# A nanobody against a KTSC domain

Our target was a KTSC domain-containing protein from Alteribacter. The site spanned a helical stretch, the neighboring strands and several loops.

The target sequence was: MEMEFVQINDQQVKSLAYDDMNQQLHVRYQNGEYLVYYGVKKADYVALQGTADTAGFIDSKIALDYRSERMN

The starting nanobody was: QVQLVESGGGLVQAGGSLRLSCAASGATVDFYMMTWFRQAPGKEREFVAAVRRGSSYPTYLPSVKGRFTISRDNAKNTVYLQMSSLKPEDTAVYYCGGIEFGGYGRSTQYIYWGQGTQVTVSS

Co-folded model of the target and the binder:
């Protein structure tokens, strides 16, 4: 399975990757933290890709709607 | 057991200010993210603001940006919401939330909610 991180121009988010097969959103933060959100619908990832405020979208739409793990 | 407790709500005239506080009991939890949500009667819960541990970049609902300020005091395990230029549309029960991860390294989130504090803005 191939998953590539896309670099993000955001004060808090460094890069994102979406594992479409497993519906997992990978978020790497500028401070070095790495979170995975589970069961993230493709439509929410597409909306996240279109936002001007990546960190704000995650905080308002992803963080409390989807279970997560901190990987590090 | 960790509990979040909000305070500082009340009745205020439009244009006024209030400061909400939310404190954690059971005290040693280092929240990854602390948030404020609000819910008016008959409406869905709405995100207001969030701030991550160690971050200088809080996030806000666009309609409150510039009027509300979230801040946290990690030593007291407390988050604040300073509200100014209040409008009748801001009337709601305001809930504090917190996300923590339960261990070092790879760890699963836990989410905590407070009971809410009423804010009423009269015209």
């Amino acid at each position: 399975m191939e998953m590539e991180f896309v670099q993000i121009n955001d004060q808090q988010v460094k890069s994102l990757a979406y594992d479409d097969m497993n519906q997992q959103l990978h978020v790497r933060y500028q401070n070095g933290e790495y979170l995975v959100y589970y069961g993230v619908k493709k439509a929410d990832y597409v909306a996240l890709q279109g936002t001007a405020d990546t960190a704000g979208f995650i905080d308002s739409k992803i963080a409390l709607d989807y279970r997560s793990e901190r990987m590090n | 057991q960790v509990q979040l407790v909000e305070s500082g709500g009340g009745l205020v005239q439009a244009g006024g200010s209030l400061r909400l506080s939310c404190a954690a009991s059971g005290a040693t939890v280092d929240f990854y993210m602390m948030t404020w949500f609000r819910q008016a009667p008959g409406k869905e819960r709405e995100f207001v603001a969030a701030v991550r541990r160690g971050s200088s970049y809080p996030t806000y609902l666009p309609s409150v940006k510039g009027r509300f300020t979230i801040s946290r005091d990690n030593a007291k395990n407390t988050v604040y919401l300073q509200m100014s230029s209040l409008k009748p549309e801001d009337t709601a029960v305001y809930y504090c939330g917190g996300i923590e991860f339960g261990g070092y390294g790879r760890s699963t989130q836990y989410i905590y909610w407070g009971q809410g504090t009423q804010v009423t803005v009269s015209s």

Numbering runs sequentially along each chain, without an antibody scheme. Every structure and every effect on binding was computed, and none was tested by experiment. Each variant was built from the best design so far, which we'll call the reference, and compared with it.

## CDR3 and CDR2 at the edges of the site

We began with Y57N+Q109Y. Binder Y57 lay against target Q11 and Q12, hydrogen bonding to both, while Q109 touched target R67 and bonded to S68. So here was the deal: the variant was predicted to bind far worse. It had no reliable placement on the target. Losing the ring at 57 or crowding 109 could each have been responsible.

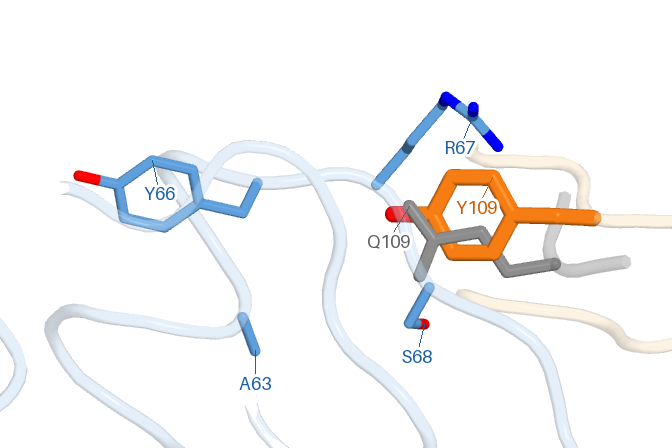
Q109Y beside target A63, Y66, R67 and S68, with the old side chain gray, the new one orange and the target blue. Here and below, any dashes link polar atoms that lie close in one sampled model; the discussion ignores those that don't recur across predictions.

Next came G105Y+Q109N. Binder G105 grazed target R70, M71 and N72, and Q109 sat as before. Edited this way, the binder was predicted to bind more strongly, and it became the reference. The pose shifted. N109 hydrogen bonded to the backbone of target A63, Y66 and S68, while Y105 found no steady partner. Binder R52 also took over R53's salt bridge to target E33. The shorter amide plausibly suited that exposed backbone, though neither mutation was tested alone.

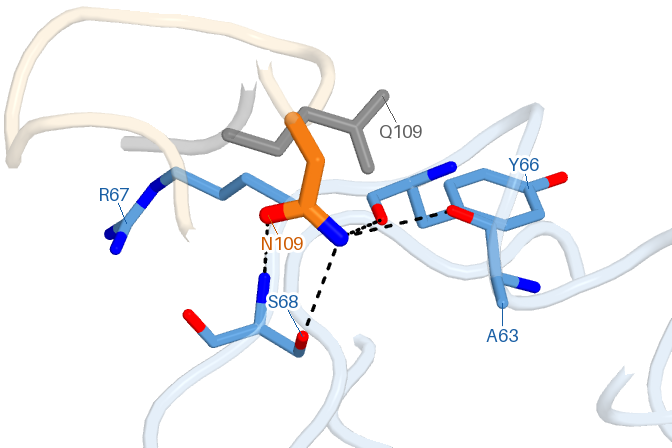
Q109N near target A63, Y66, R67 and S68, with the old binder laid onto the new pose.

The binder was then altered by G103M, at a glycine that only brushed target R67. Its predicted grip stayed about the same, so we kept the reference. M103 made a backbone hydrogen bond to R67, but N109 lost its bond to target A63 and binder T108 left target D65, perhaps an even trade.

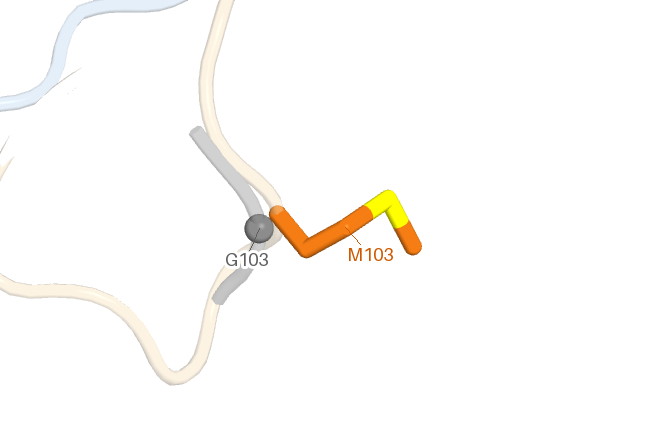
G103M, with no target residue close enough to draw.

In G54R+P58A, binder G54 had skimmed target N31, and P58 had made a backbone hydrogen bond to target Q12. Predicted affinity improved, and both mutations were carried forward. A58 kept that bond. R54 made a backbone hydrogen bond with N31 and lay against target E33 and R70. Its long side chain may have added enough contact to offset the like charge of R70, although A58 could have contributed too.

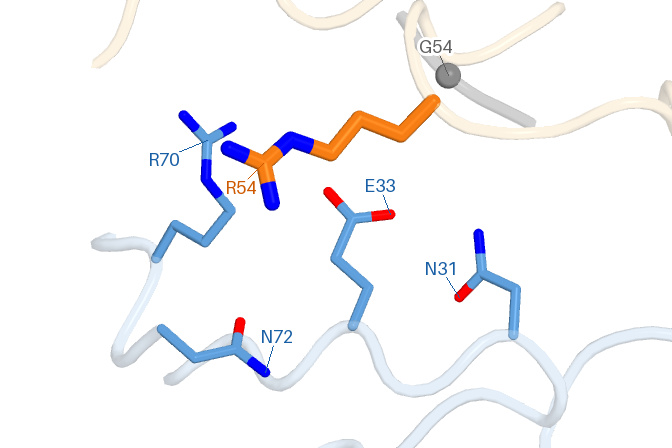
G54R among target N31, E33, R70 and N72.

Back in CDR3, G103T+Y104L replaced the glycine near target R67 and a tyrosine with a backbone hydrogen bond to that arginine. Under these mutations, the modeled interface became weaker. T103 picked up a backbone bond to R67, while L104 kept only a glancing contact. Branched side chains may have suited this loop's shape poorly.

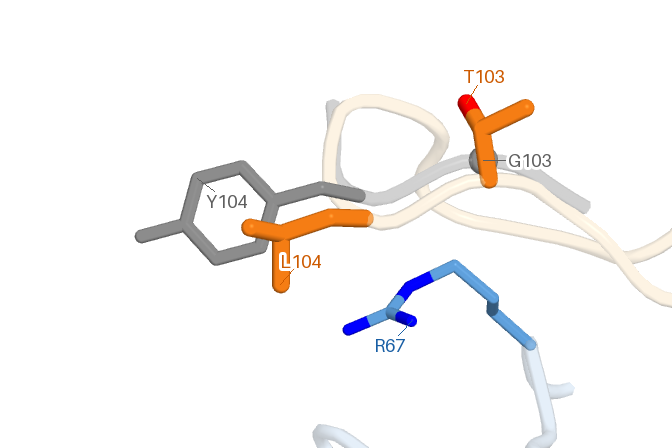
G103T and Y104L beside target R67.

## CDR2 facing the glutamine loop and the helix

Consider R52Q+S55T. Both binder residues hydrogen bonded to target Q12, and R52 also rested on Y29 and formed a salt bridge with E33. With this pair, the predicted association seemed to deteriorate sharply. No dependable pose emerged. Glutamine could not supply the salt bridge, a likely cost, though threonine's extra methyl may also have interfered.

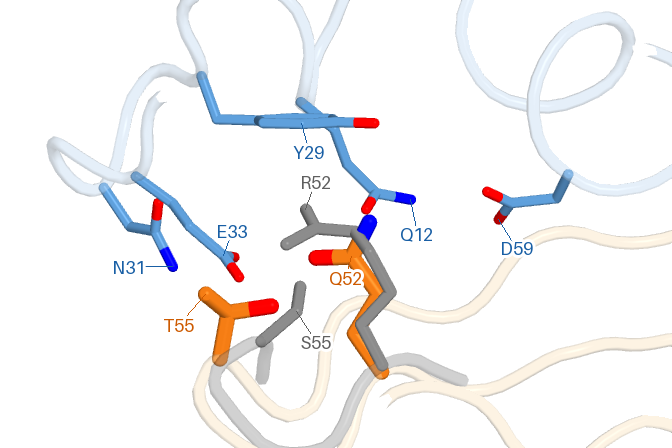
R52Q and S55T near target Q12, Y29, E33 and D59, with the variant laid onto the earlier design's pose.

T59L changed a binder threonine that nestled against A55, G56 and D59 of the target helix, hydrogen bonding to the aspartate. The deal here was that predicted binding was far worse. The binder had no convincing placement. Leucine lacks the hydroxyl and is bulkier, so this spot probably needed something small and polar.

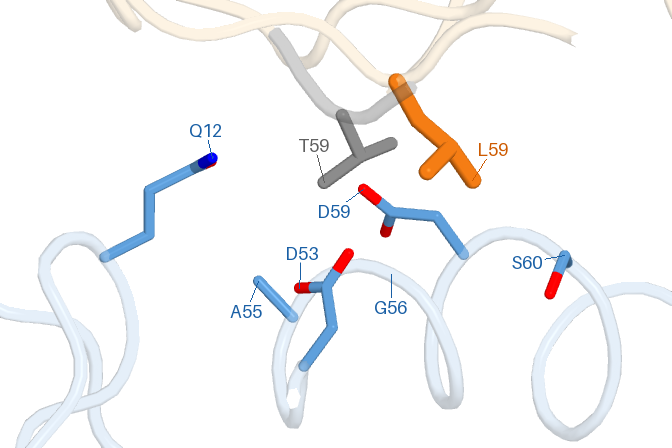
T59L facing target A55, G56, D59 and S60.

## CDR3 along the target's strand

F101M+Y104W replaced the binder phenylalanine that covered target L35, S68, E69 and R70, along with the tyrosine bonded to R67. So edited, the binder was expected to bind much less strongly. M101 retained only E69, and W104 merely grazed R67. A flexible methionine probably could not replace the broad, flat ring, though the tryptophan may have shared the blame.

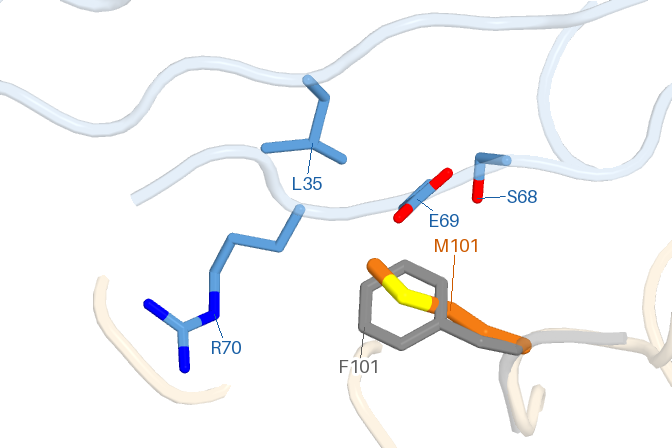
F101M against target L35, S68, E69 and R70.

The binder was next altered by G103D, again at the glycine skirting target R67. Its predicted grip was greatly loosened, and no trustworthy pose was found. One might have expected aspartate to pair with the arginine, but the target also carried acidic D65 and E69 along that stretch. Repulsion or a disturbed loop was possible.

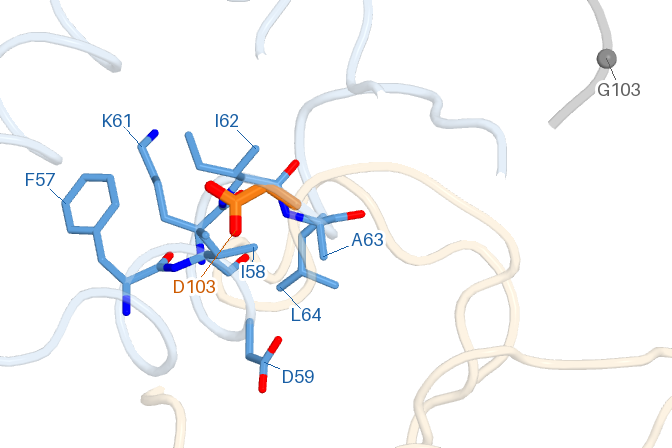
G103D with target F57, I58, D59, K61, I62, A63 and L64, the variant laid onto the earlier design's pose.

G103M then came up again, replacing the same lightly touching glycine, now in a reference carrying R54 and A58. Predicted affinity improved, and this became the new reference. M103 still only brushed target R67, so the contacts did not explain the gain. Given the earlier tie, the benefit may have depended on the rest of the binder.

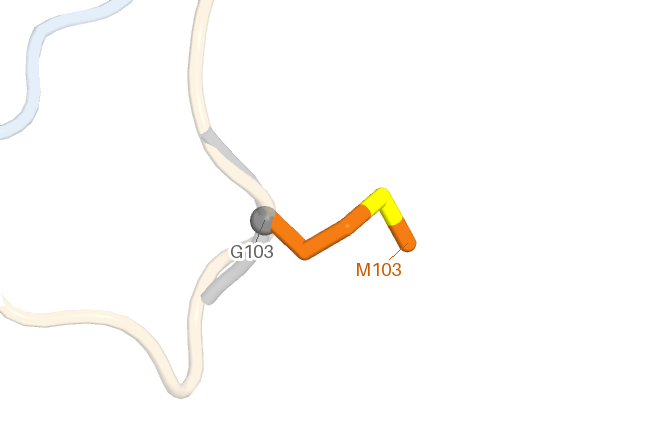
G103M in the binder carrying R54 and A58, with no target residue close enough to draw.

## Position 54 and its surroundings

In R54K+I111F, binder R54 had been touching target N31, E33 and R70, and I111 had rested on target L64. Under this pair, the modeled interface became much weaker. K54 made only faint contact with N31 and E33, suggesting that positive charge alone was not enough. F111 still met L64, but binder I99 lost it, and N109 lost its bond to target Y66. The larger ring may have displaced its neighbors.

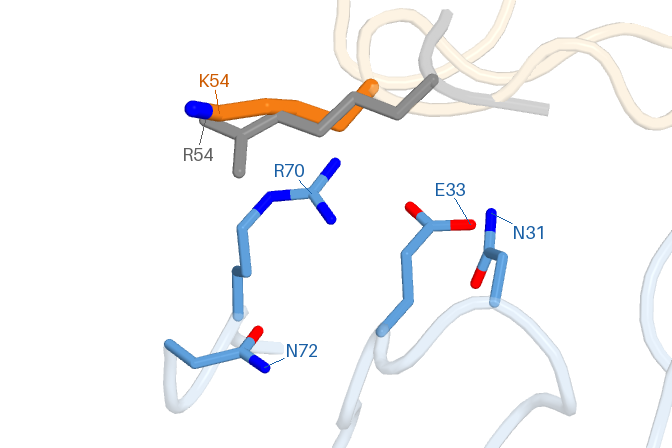
R54K among target N31, E33, R70 and N72.

R54S+M103G exchanged that same arginine and the methionine beside target R67. With these mutations, predicted association seemed to fall off steeply. S54 hydrogen bonded to target E33 but did not preserve the N31 and R70 contacts, and G103 had no lasting partner. Serine was probably too short, though reverting 103 also undid an earlier gain.

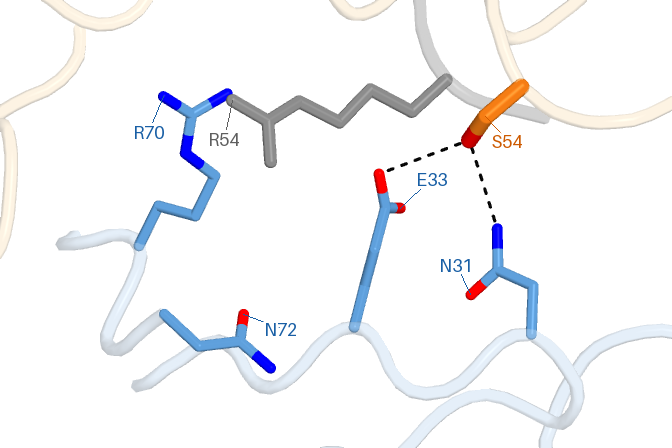
R54S near target N31, E33, R70 and N72.

Y32M+R54W paired another replacement of the arginine with one in CDR1, where binder Y32 lightly touched target L35, Y37, A63, S68 and R70. Here was the deal: binding was predicted to be far worse. M32 had no steady contact, and W54 held only R70. Binder S55 lost target Q12, and F101 lost E69 and R70. Bulk at 54 apparently did not replace arginine's interactions, or the tyrosine had been supporting F101, or both.

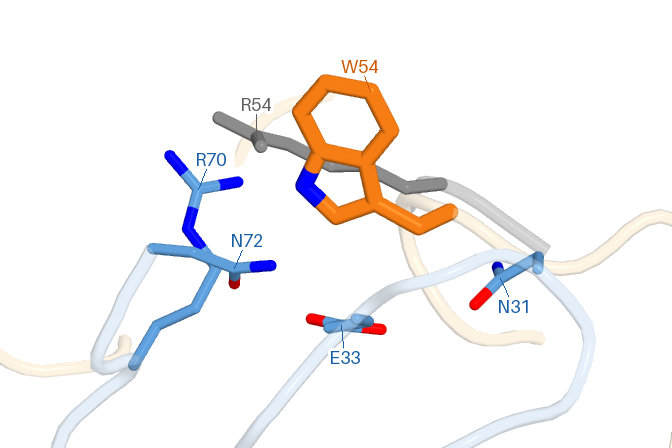
R54W near target N31, E33, R70 and N72.

## CDR1 and CDR3 across the helix and strands

M33E+I111K changed binder M33, which lay on target D59 and A63, and I111, which lay on L64. With both edited, the binder was expected to bind much less strongly. It found no credible pose. Glutamate would have faced an aspartate, and lysine a greasy leucine, so either charge could have been costly.

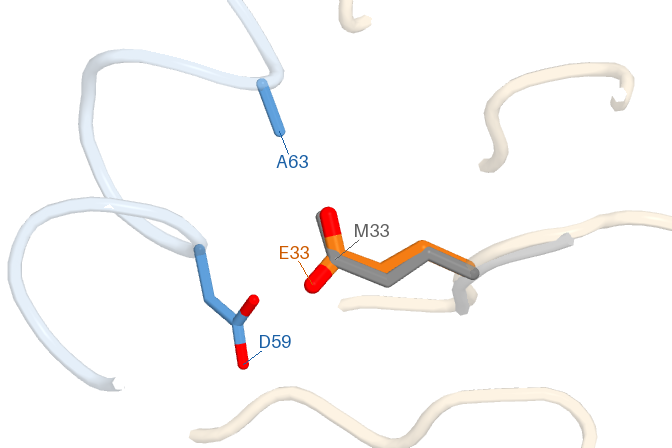
M33E by target D59 and A63, with the variant laid onto the earlier design's pose.

The binder was also altered by E100D+Y104D. Its E100 had no steady target contact, and Y104 now only skimmed R67. The predicted grip was loosened a great deal. D100 still had no partner, while D104 made a backbone hydrogen bond to target R70. Over in CDR2, R52 traded target Q12 and E33 for bonds to Y29 and D59, and R54 lost R70. The changes in CDR3 seemed to have unsettled the wider interface.

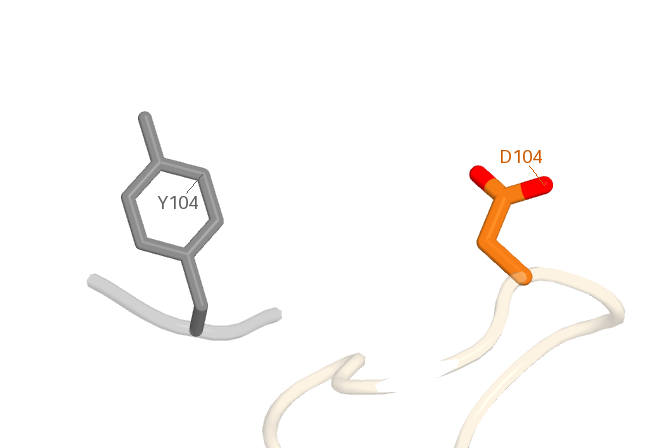
Y104D, with the old binder laid onto the new pose and no target residue close enough to draw.

Y32L changed only the CDR1 tyrosine, with its faint contacts around target L35, Y37 and R70. Predicted affinity was greatly diminished, and no reliable pose remained. Such light contacts hardly accounted for that, so the tyrosine may have been bracing the binder's own loops.

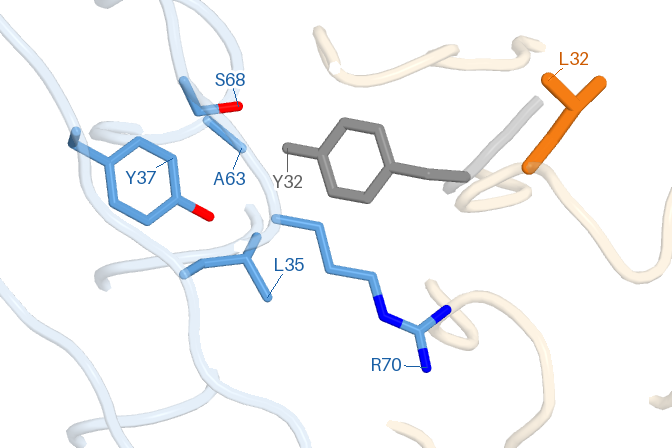
Y32L near target L35, Y37, A63, S68 and R70.

Y32D+T108R replaced that tyrosine and binder T108, which brushed target L64 through R67. Under these mutations, the modeled interface became much weaker. D32 formed a salt bridge with target R70, and R108 only grazed R67. But binder F101 again lost E69 and R70, consistent with a supporting role for Y32. R108 may also have been repelled by R67.

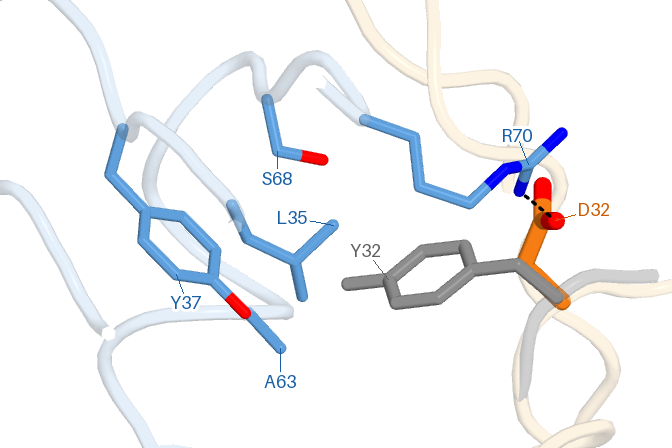
Y32D near target L35, Y37, A63, S68 and R70.

## What the target wanted

The best design carried G54R+P58A+G103M+G105Y+Q109N. It was predicted to bind far better than the start, with a confidently modeled interface.

Its sequence was: QVQLVESGGGLVQAGGSLRLSCAASGATVDFYMMTWFRQAPGKEREFVAAVRRRSSYATYLPSVKGRFTISRDNAKNTVYLQMSSLKPEDTAVYYCGGIEFGMYYRSTNYIYWGQGTQVTVSS

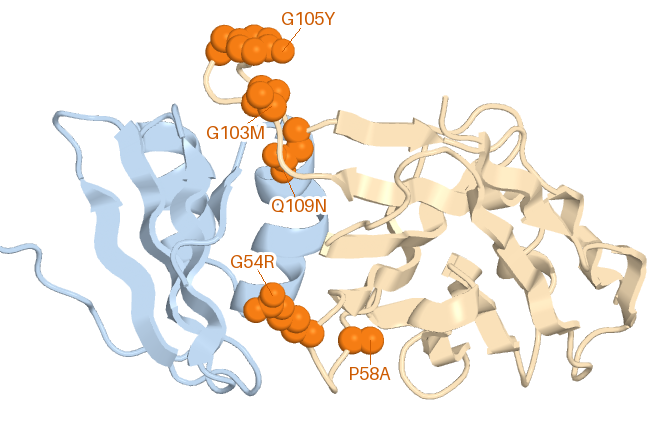
The final complex, with the target pale blue, the binder pale orange and side chains that differ from the start as orange spheres.

Along the target's helix, the predictions favored nonpolar contacts: binder M33 over A63, and F37, I99 and I111 around L64. They also favored small, polar T59 against target G56 and D59. In CDR2, they favored arginines at 52 and 54 near target E33, with S55, Y57 and the backbone of 58 holding Q12.

In CDR3, the preferred arrangement had an aromatic ring at 101 over target L35 and R70, and a short amide at 109 bonding to the backbone of Y66 and S68. Methionine at 103 helped in one background, and tyrosines at 32 and 104 were best kept despite their light contacts.

The predictions argued against leucine at 32 or 59 and aspartate at 103. Less directly, because those mutations came in pairs, they argued against charges at 33 and 111 and against replacing either CDR2 arginine at 52 or 54.